Edits to a minibinder against a probable nicotinate-nucleotide adenylyltransferase

The target is a probable nicotinate-nucleotide adenylyltransferase from unclassified Elusimicrobiota.

Target sequence: MRIGIFGGSFDPVHCGHIHLAERMLKAHSLARVYFVPVKRSPFKSSSPLASAKDRLAMLNLALAGHPAFMVSSCELQRPAPSYTAHTVRFFRQKFPGAELCLMMGKDALRQFGKWKNSDFIRKECRLISIPRIGGISSSKIRARLASGRALPKKNLPGTVERYALKRKIY

Starting minibinder: MEELKKKDFKSEEEFEDYKERKRQEFQAFLIKLALDENISDEELEEKAKKLFNEFKDAIGYKGDNLDYFKEKMKENLELRKDFK

Structure prediction before any mutation:
Amino acid sequence: MRIGIFGGSFDPVHCGHIHLAERMLKAHSLARVYFVPVKRSPFKSSSPLASAKDRLAMLNLALAGHPAFMVSSCELQRPAPSYTAHTVRFFRQKFPGAELCLMMGKDALRQFGKWKNSDFIRKECRLISIPRIGGISSSKIRARLASGRALPKKNLPGTVERYALKRKIY
Amino acid sequence: MEELKKKDFKSEEEFEDYKERKRQEFQAFLIKLALDENISDEELEEKAKKLFNEFKDAIGYKGDNLDYFKEKMKENLELRKDFK
């Protein structure tokens, strides 16, 4: 079984993330894509605005109806910062026979040799380059929600938007 | 019962994948119910118990599955309080 590992803040998850995962599922013949929300990236200066609990809830809502897309809370159950090697070890232990595919942006791939435990990750995973998500970003969505501006329908699943508004997250 | 369910799959990995998919479906359903302004907490609990029984039958019964259900029910009822 071939499994994609898609790490990110997902603050919130949006349709751009879903469309990207659909593209990678097909392009690489993945059986599953696991969305893995981070607690805090070692490369970012601030924590996600939404709580871990709220980001998991929004992921579960967004991925409903996508049987190939899964959520893993494994990084949220560890002390910050989150390191990719720990996540890879978790998935190897959970799925000993699976082919693990780590989904990475081009900038991350260029710097991969400098990562903590890059040799272990390269041994355990196939590295898959993912393109940038154009036109949709979590930061733009957060700004629109905070200002009360309407969101284009294609930015968020309706259930995710309702959740974020009722929870007053942004 | 879990041994019988495990035998129905090509590998332990496929059985683990099936269990995780069912747990995720249950959690998504509960969150959708918590968002539904047109049902009571009692109706939410009734629908959630029905789905839990189907979930229990699909992947086996006992252990962390029951604890998982209790935890998620508590979380979603508290979530509904925050909406009010």

All structures and effects described here come from comparing computed predictions of the complex, and none is measured.

Variant 1. Glu16→Asp/Glu20→Lys/Phe83→Val ranks lower than the starting design, which remains the incumbent. Glu16 and Glu20, in binder helix 1, both form salt bridges with target Lys94. The shorter Asp16 keeps no stable contact, and Lys20 brings a positive charge near that lysine. In helix 3, Val83 loses the phenylalanine's contact with target Tyr163. Weakening both regions probably contributes.

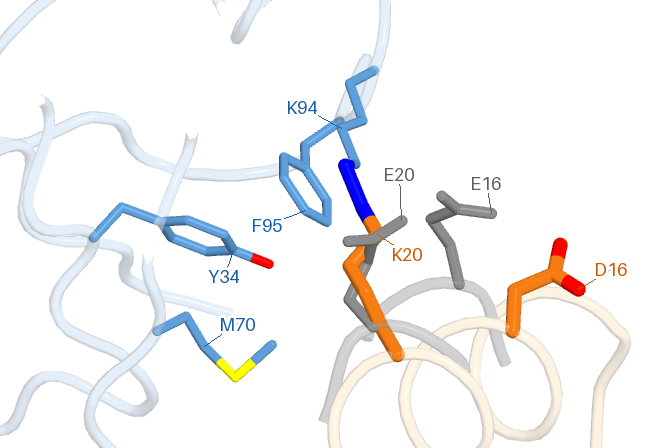
Glu20→Lys and Glu16→Asp with target Tyr34, Met70, Lys94 and Phe95, showing old side chains in gray, new ones in orange and target residues in blue. In every panel, a dashed line is a polar contact in that particular model; a bond that most other predictions lack is treated as absent in the text.

Variant 2. Glu20→Trp/Gln27→Thr/Leu35→Trp/Phe83→Gln is predicted to be severely damaging. The model cannot place this binder reliably, so only the old contacts are informative. Trp20 gives up the charge that pairs with target Lys94, and Trp35 may be too bulky for the leucine's place against target Leu61 and Tyr163.

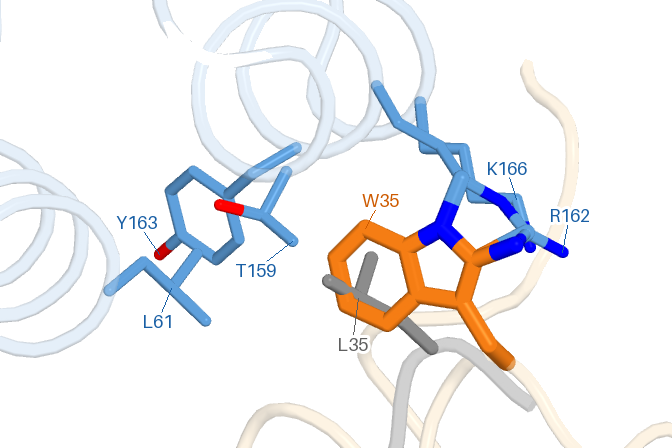
Leu35→Trp with target Leu61, Thr159, Arg162, Tyr163 and Lys166.

Variant 3. Gln24→Lys/Gln27→Asn/Glu75→Val/Leu79→Glu ranks far lower. No dependable complex emerges. In the incumbent, Gln24 of helix 1 hydrogen-bonds to the backbone of target Phe69 and Val71, while Leu79 of helix 3 lies against target Tyr163 and Arg167. Lysine cannot both donate and accept hydrogen bonds as an amide does, and glutamate puts charge into a largely nonpolar contact. Either could be costly.

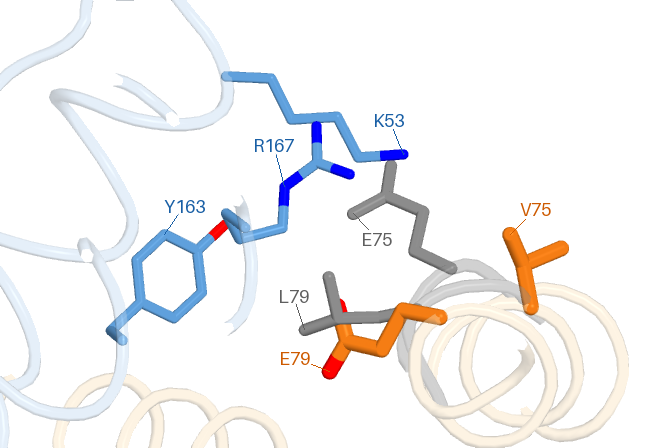
Leu79→Glu and Glu75→Val, overlaid on the incumbent's pose, with target Lys53, Tyr163 and Arg167.

Variant 4. Arg21→Tyr/Asp82→Trp/Phe83→Tyr ranks below the incumbent. Tyr21, in helix 1, removes a positive charge near target Arg32 and rests against target Pro67 and Met70. However, Trp82 replaces a salt bridge to target Arg167 with simple packing. Tyr83 hydrogen-bonds to target Arg162 but leaves Tyr163 and Arg167, and binder Leu35 and Glu37 also lose contacts. These losses appear to outweigh any benefit at position 21.

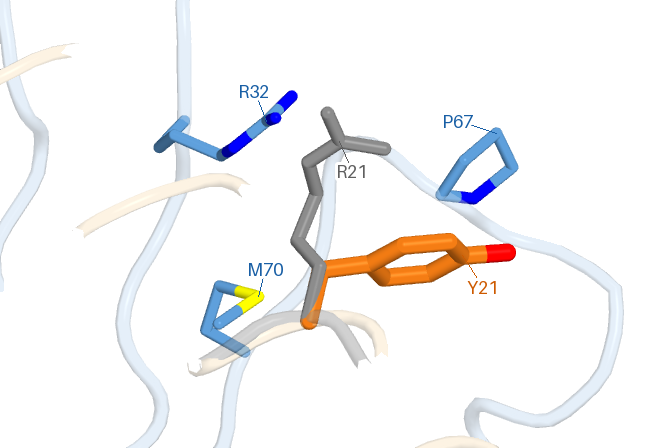
Arg21→Tyr with target Arg32, Pro67 and Met70.

Variant 5. Asp17→Glu/Leu35→Met/Phe83→Met is predicted to be advantageous and becomes the incumbent. Met35, late in helix 1, keeps the leucine's contacts with target Leu61 and Tyr163 and extends to Arg162 and Lys166. Met83 retains target Tyr163, Lys166 and Arg167, while Glu17 preserves the salt bridge to target Arg32. Flexible methionines plausibly suit a surface formed by an aromatic ring and the aliphatic stems of basic residues, although no edit is tested alone.

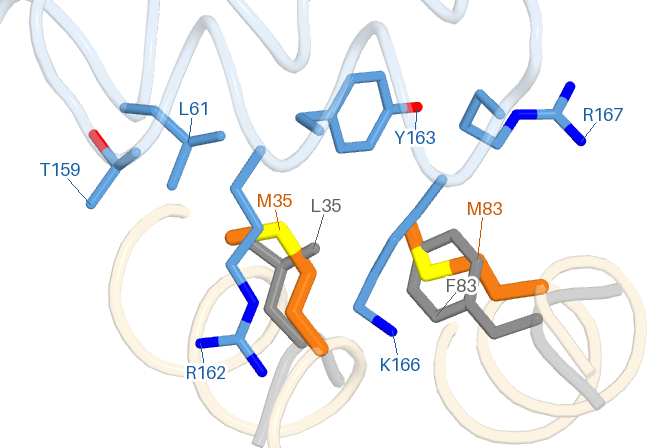
Leu35→Met and Phe83→Met with target Leu61, Thr159, Arg162, Tyr163, Lys166 and Arg167.

Variant 6. Ile31→Tyr/Asp82→Thr/Met83→Asp falls far down the ranking. Its position on the target is uncertain. Ile31, in helix 1, normally sits among target Ala57, Leu61 and Tyr163, where a tyrosine may not fit. Asp83 is also much shorter and more polar than the methionine that lies against target Tyr163, so both sides of this nonpolar contact may suffer.

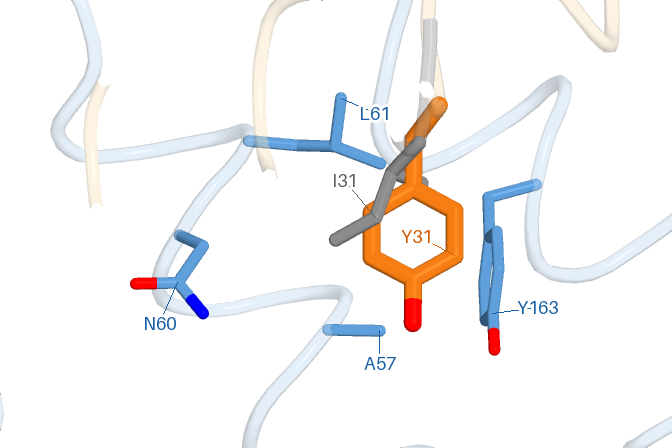
Ile31→Tyr with target Ala57, Asn60, Leu61 and Tyr163.

Variant 7. Glu13→Ser/Glu37→Ile/Met83→Tyr is predicted to be damaging. Glu37, in the binder loop after helix 1, forms a salt bridge with target Lys166, which the neutral Ile37 only grazes. Tyr83 again misses target Tyr163, and Ser13 retains only a marginal contact with target Phe95. The lost ion pair and reduced packing are both plausible causes.

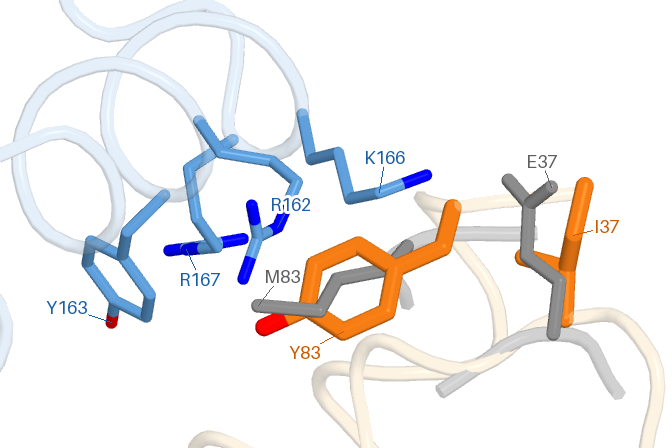
Met83→Tyr and Glu37→Ile with target Arg162, Tyr163, Lys166 and Arg167.

Variant 8. Glu13→Asp/Gln27→Glu/Leu79→Phe/Met83→His ranks much lower. Asp13 still meets target Phe95, Glu27 keeps a hydrogen bond to target Asn60, and Phe79 adds target Lys166 to the leucine's partners. The clearest loss is at position 83, where histidine exchanges the methionine's packing for a hydrogen bond to the backbone of target Lys166. The contacts do not fully explain so large a drop.

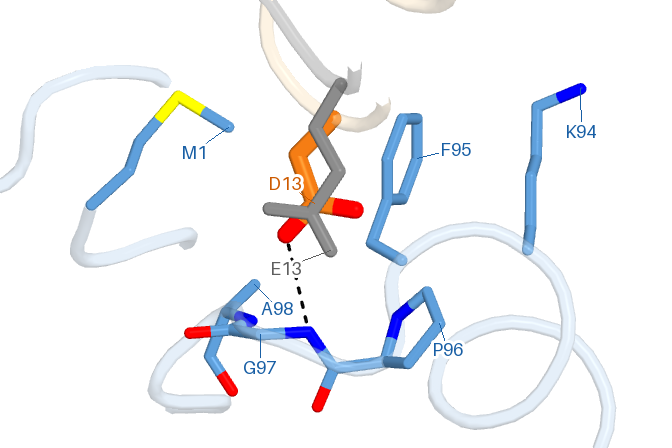
Glu13→Asp with target Met1, Lys94, Phe95, Pro96, Gly97 and Ala98.

Variant 9. Glu17→Lys/Glu20→Lys/Gln24→Leu/Glu37→Pro is predicted to be highly damaging. The binder finds no well-defined placement. The three glutamates pair with target Arg32, Lys94 and Lys166, respectively, and all lose their negative charge, two becoming positive. The Leu24 side chain also cannot hydrogen-bond to the target backbone. Much of the polar interface is thus removed at once, which probably explains the result.

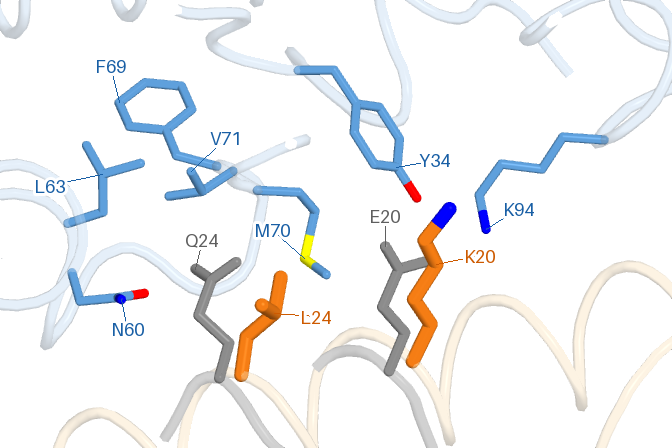
Glu20→Lys and Gln24→Leu, overlaid on the incumbent's pose, with target Tyr34, Phe69, Met70, Val71 and Lys94.

Variant 10. Glu14→Asp/Ala28→Glu/Leu79→Phe/Met83→Val ranks far below the incumbent. The predicted arrangement is too uncertain to read. Glu14 has no lasting target contact, but Ala28 of helix 1 lies against target Asn60 and may have little room to grow. Phe79 and Val83 also reshape the helix 3 surface facing target Tyr163, and each has appeared in an earlier lower-ranking variant.

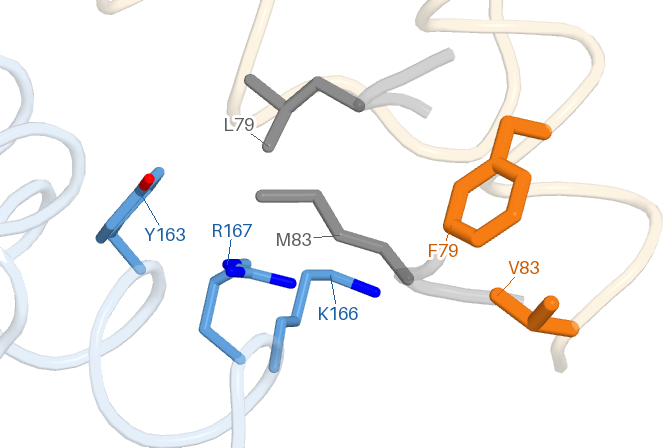
Leu79→Phe and Met83→Val, overlaid on the incumbent's pose, with target Tyr163, Lys166 and Arg167.

Variant 11. Glu20→Arg/Glu37→Tyr/Met83→Gln is predicted to do substantial damage. Arg20 keeps the glutamate's hydrogen bond to target Tyr34 but turns attraction to target Lys94 into a like-charge encounter. Neither Tyr37 nor Gln83 holds a stable contact, and binder Leu79 lifts away from target Tyr163 and Arg167. New salt bridges from binder Asp36 and Asp41 to target Arg162 and Arg167 apparently cannot compensate.

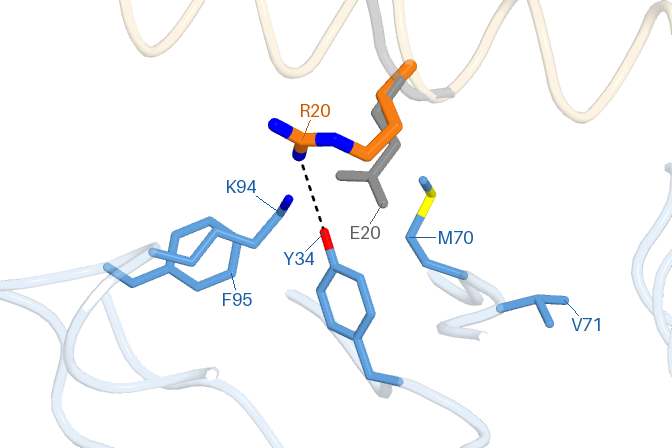
Glu20→Arg with target Tyr34, Met70, Val71, Lys94 and Phe95.

Variant 12. Glu20→Ile/Asp82→Gln/Met83→Tyr ranks far lower. Ile20 touches target Tyr34 but can neither hydrogen-bond to it nor pair with target Lys94, which binder Glu16 engages instead. Gln82 gains a hydrogen bond to target Arg167, yet Tyr83 keeps only target Lys166. Every tyrosine tried at position 83 has missed target Tyr163, suggesting a poor fit there.

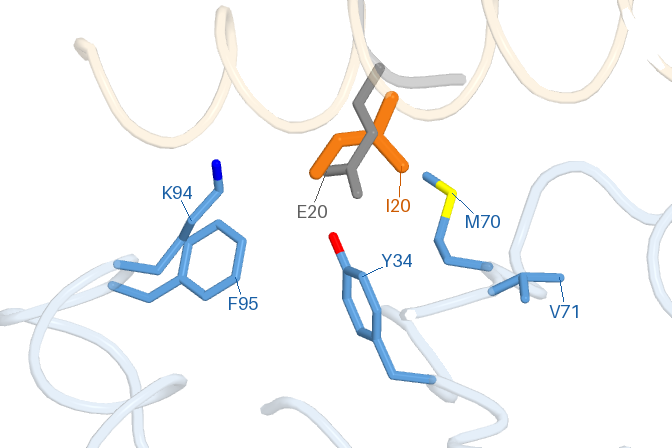
Glu20→Ile with target Tyr34, Met70, Val71, Lys94 and Phe95.

Variant 13. Ile31→Val/Met35→Ile/Glu37→Gln is predicted to be strongly damaging. Val31 retains the isoleucine's partners with one carbon fewer. The β-branched Ile35 touches target Thr159 and Tyr163 but loses Leu61, Arg162 and Lys166, and Gln37 stays beside target Lys166 without a salt bridge. Although each edit looks conservative, together they seem to remove needed reach and charge.

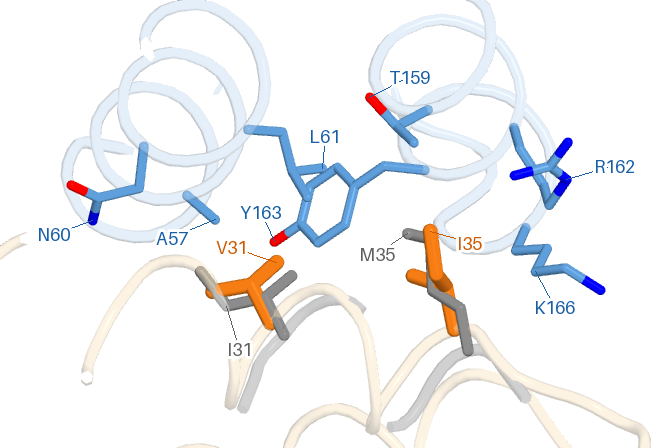
Met35→Ile and Ile31→Val with target Ala57, Leu61, Thr159, Arg162, Tyr163 and Lys166.

Variant 14. Glu12→Asp/Arg21→Lys/Glu25→Asp/Lys32→Glu ranks higher and replaces the incumbent. All four edits lie in helix 1. Unlike the arginine, Lys21 avoids target Arg32 and hydrogen-bonds to the backbone of target Leu63, His66 and Phe69, as suits a compact ammonium group among carbonyl oxygens. Asp25 adds a hydrogen bond to the backbone of target Gly65, where the glutamate made no stable contact. Binder position 32 moves from target Leu61 to Thr159, and position 12 stays out of contact. Binder Glu17 now bonds to target Tyr34 and Lys94 in place of Glu20, giving up its salt bridge to target Arg32. The new backbone bonds are the likeliest source of the gain, though they are not isolated.

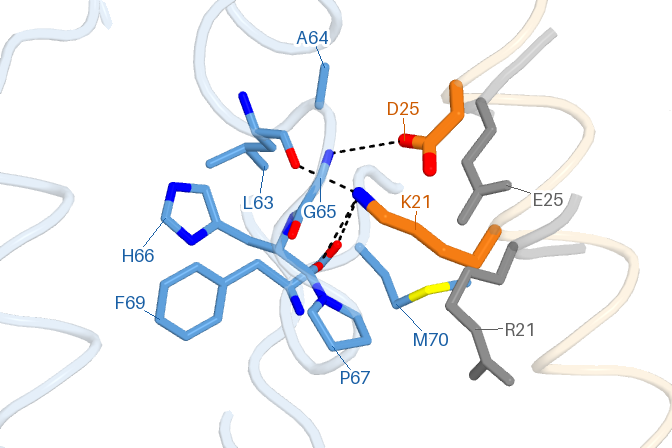
Arg21→Lys and Glu25→Asp with target Leu63, Gly65, His66, Pro67, Phe69 and Met70.

Variant 15. Glu13→Lys/Glu17→Ser/Glu32→Asp/Leu79→Tyr ranks much lower. The model settles on no credible docking. Ser17 lacks the length and charge with which glutamate engages target Tyr34 and Lys94, and Lys13 adds positive charge in the same region. Tyr79 puts another aromatic ring in the leucine's place beside target Tyr163. Their separate effects cannot be resolved.

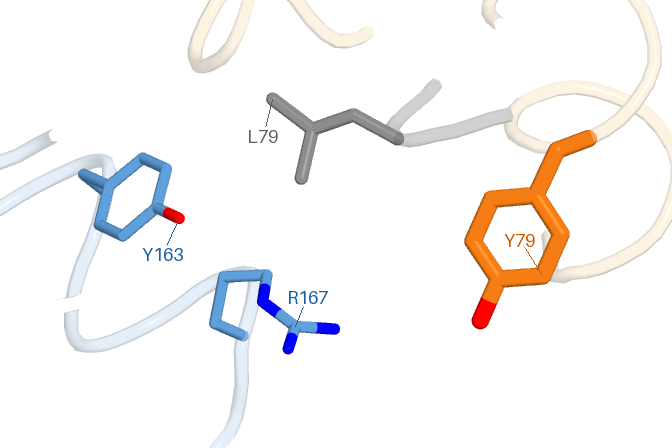
Leu79→Tyr, overlaid on the incumbent's pose, with target Tyr163 and Arg167.

Variant 16. Phe29→Leu/Glu37→Asp/Asp82→Glu is predicted to be advantageous and is carried forward as the incumbent. In helix 3, the longer Glu82 forms a salt bridge with target Arg167, which the aspartate had come to touch only lightly. Asp37 keeps the salt bridge to target Lys166 with less packing. Position 29 makes no stable target contact before or after. The restored ion pair offers the simplest explanation, although the other edits may contribute.

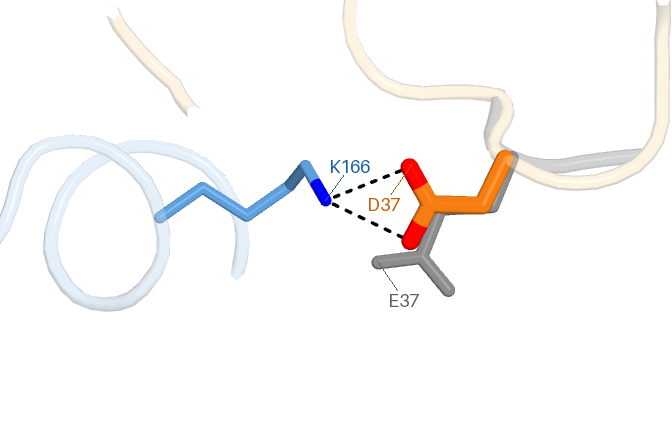
Glu37→Asp with target Lys166.

Variant 17. Glu20→Leu/Glu32→Asp/Met35→Glu/Met83→Gln ranks far lower and is not retained. No reliable binding mode is predicted. Both methionines that lie against target Tyr163 and Lys166 become polar, probably disrupting that patch despite the nearby positive charges. The edits at positions 20 and 32 also alter residues that touch target Met70 and Thr159, respectively.

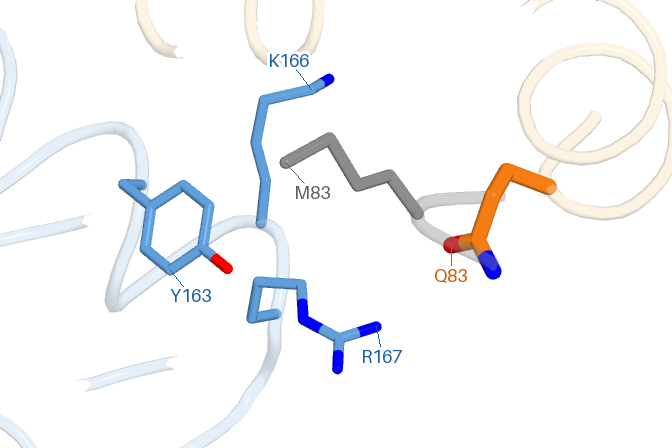
Met83→Gln, overlaid on the incumbent's pose, with target Tyr163, Lys166 and Arg167.

The best design is variant 16, which accumulates the edits of variants 5, 14 and 16. It ranks far higher than the starting design, and its interface is predicted with confidence.

Final minibinder: MEELKKKDFKSDEEFEEYKEKKRQDFQALLIELAMDDNISDEELEEKAKKLFNEFKDAIGYKGDNLDYFKEKMKENLELRKEMK

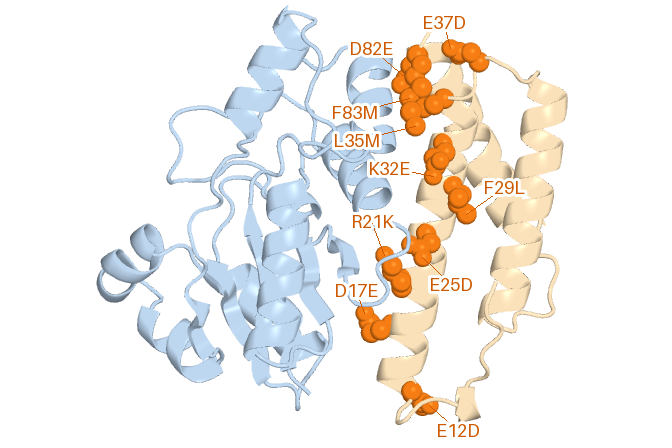
The final complex, with the target in pale blue, the binder in pale orange and side chains that differ from the start as orange spheres.

Because every variant combines edits, the preferences at individual positions are inferences. The predictions favor a nonpolar cluster of binder Ile31, Met35, Leu79 and Met83 around target Tyr163, with Ile31 and Met35 also covering target Leu61. Long, flexible side chains suit positions 35 and 83, and a small alanine suits position 28, against target Asn60 and Leu61.

Around this cluster, the predictions favor acids that reach the target's basic residues: binder Asp37 for Lys166, Glu82 for Arg167, and Glu17 for Lys94 and the hydroxyl of Tyr34. Binder Lys21, Gln24 and Asp25 supply hydrogen bonds to the target backbone between Leu63 and Val71, calling for an ammonium group, an amide and a short acid, respectively. Glutamate is also favored at position 20, since every variant replacing it ranks lower, although in the final design it only rests against target Met70.

The predictions argue against positive charge at binder positions 17 and 20, loss of the acid at 37, aromatic rings at 31, 35 and 79, and polar residues, tyrosine or valine at 83.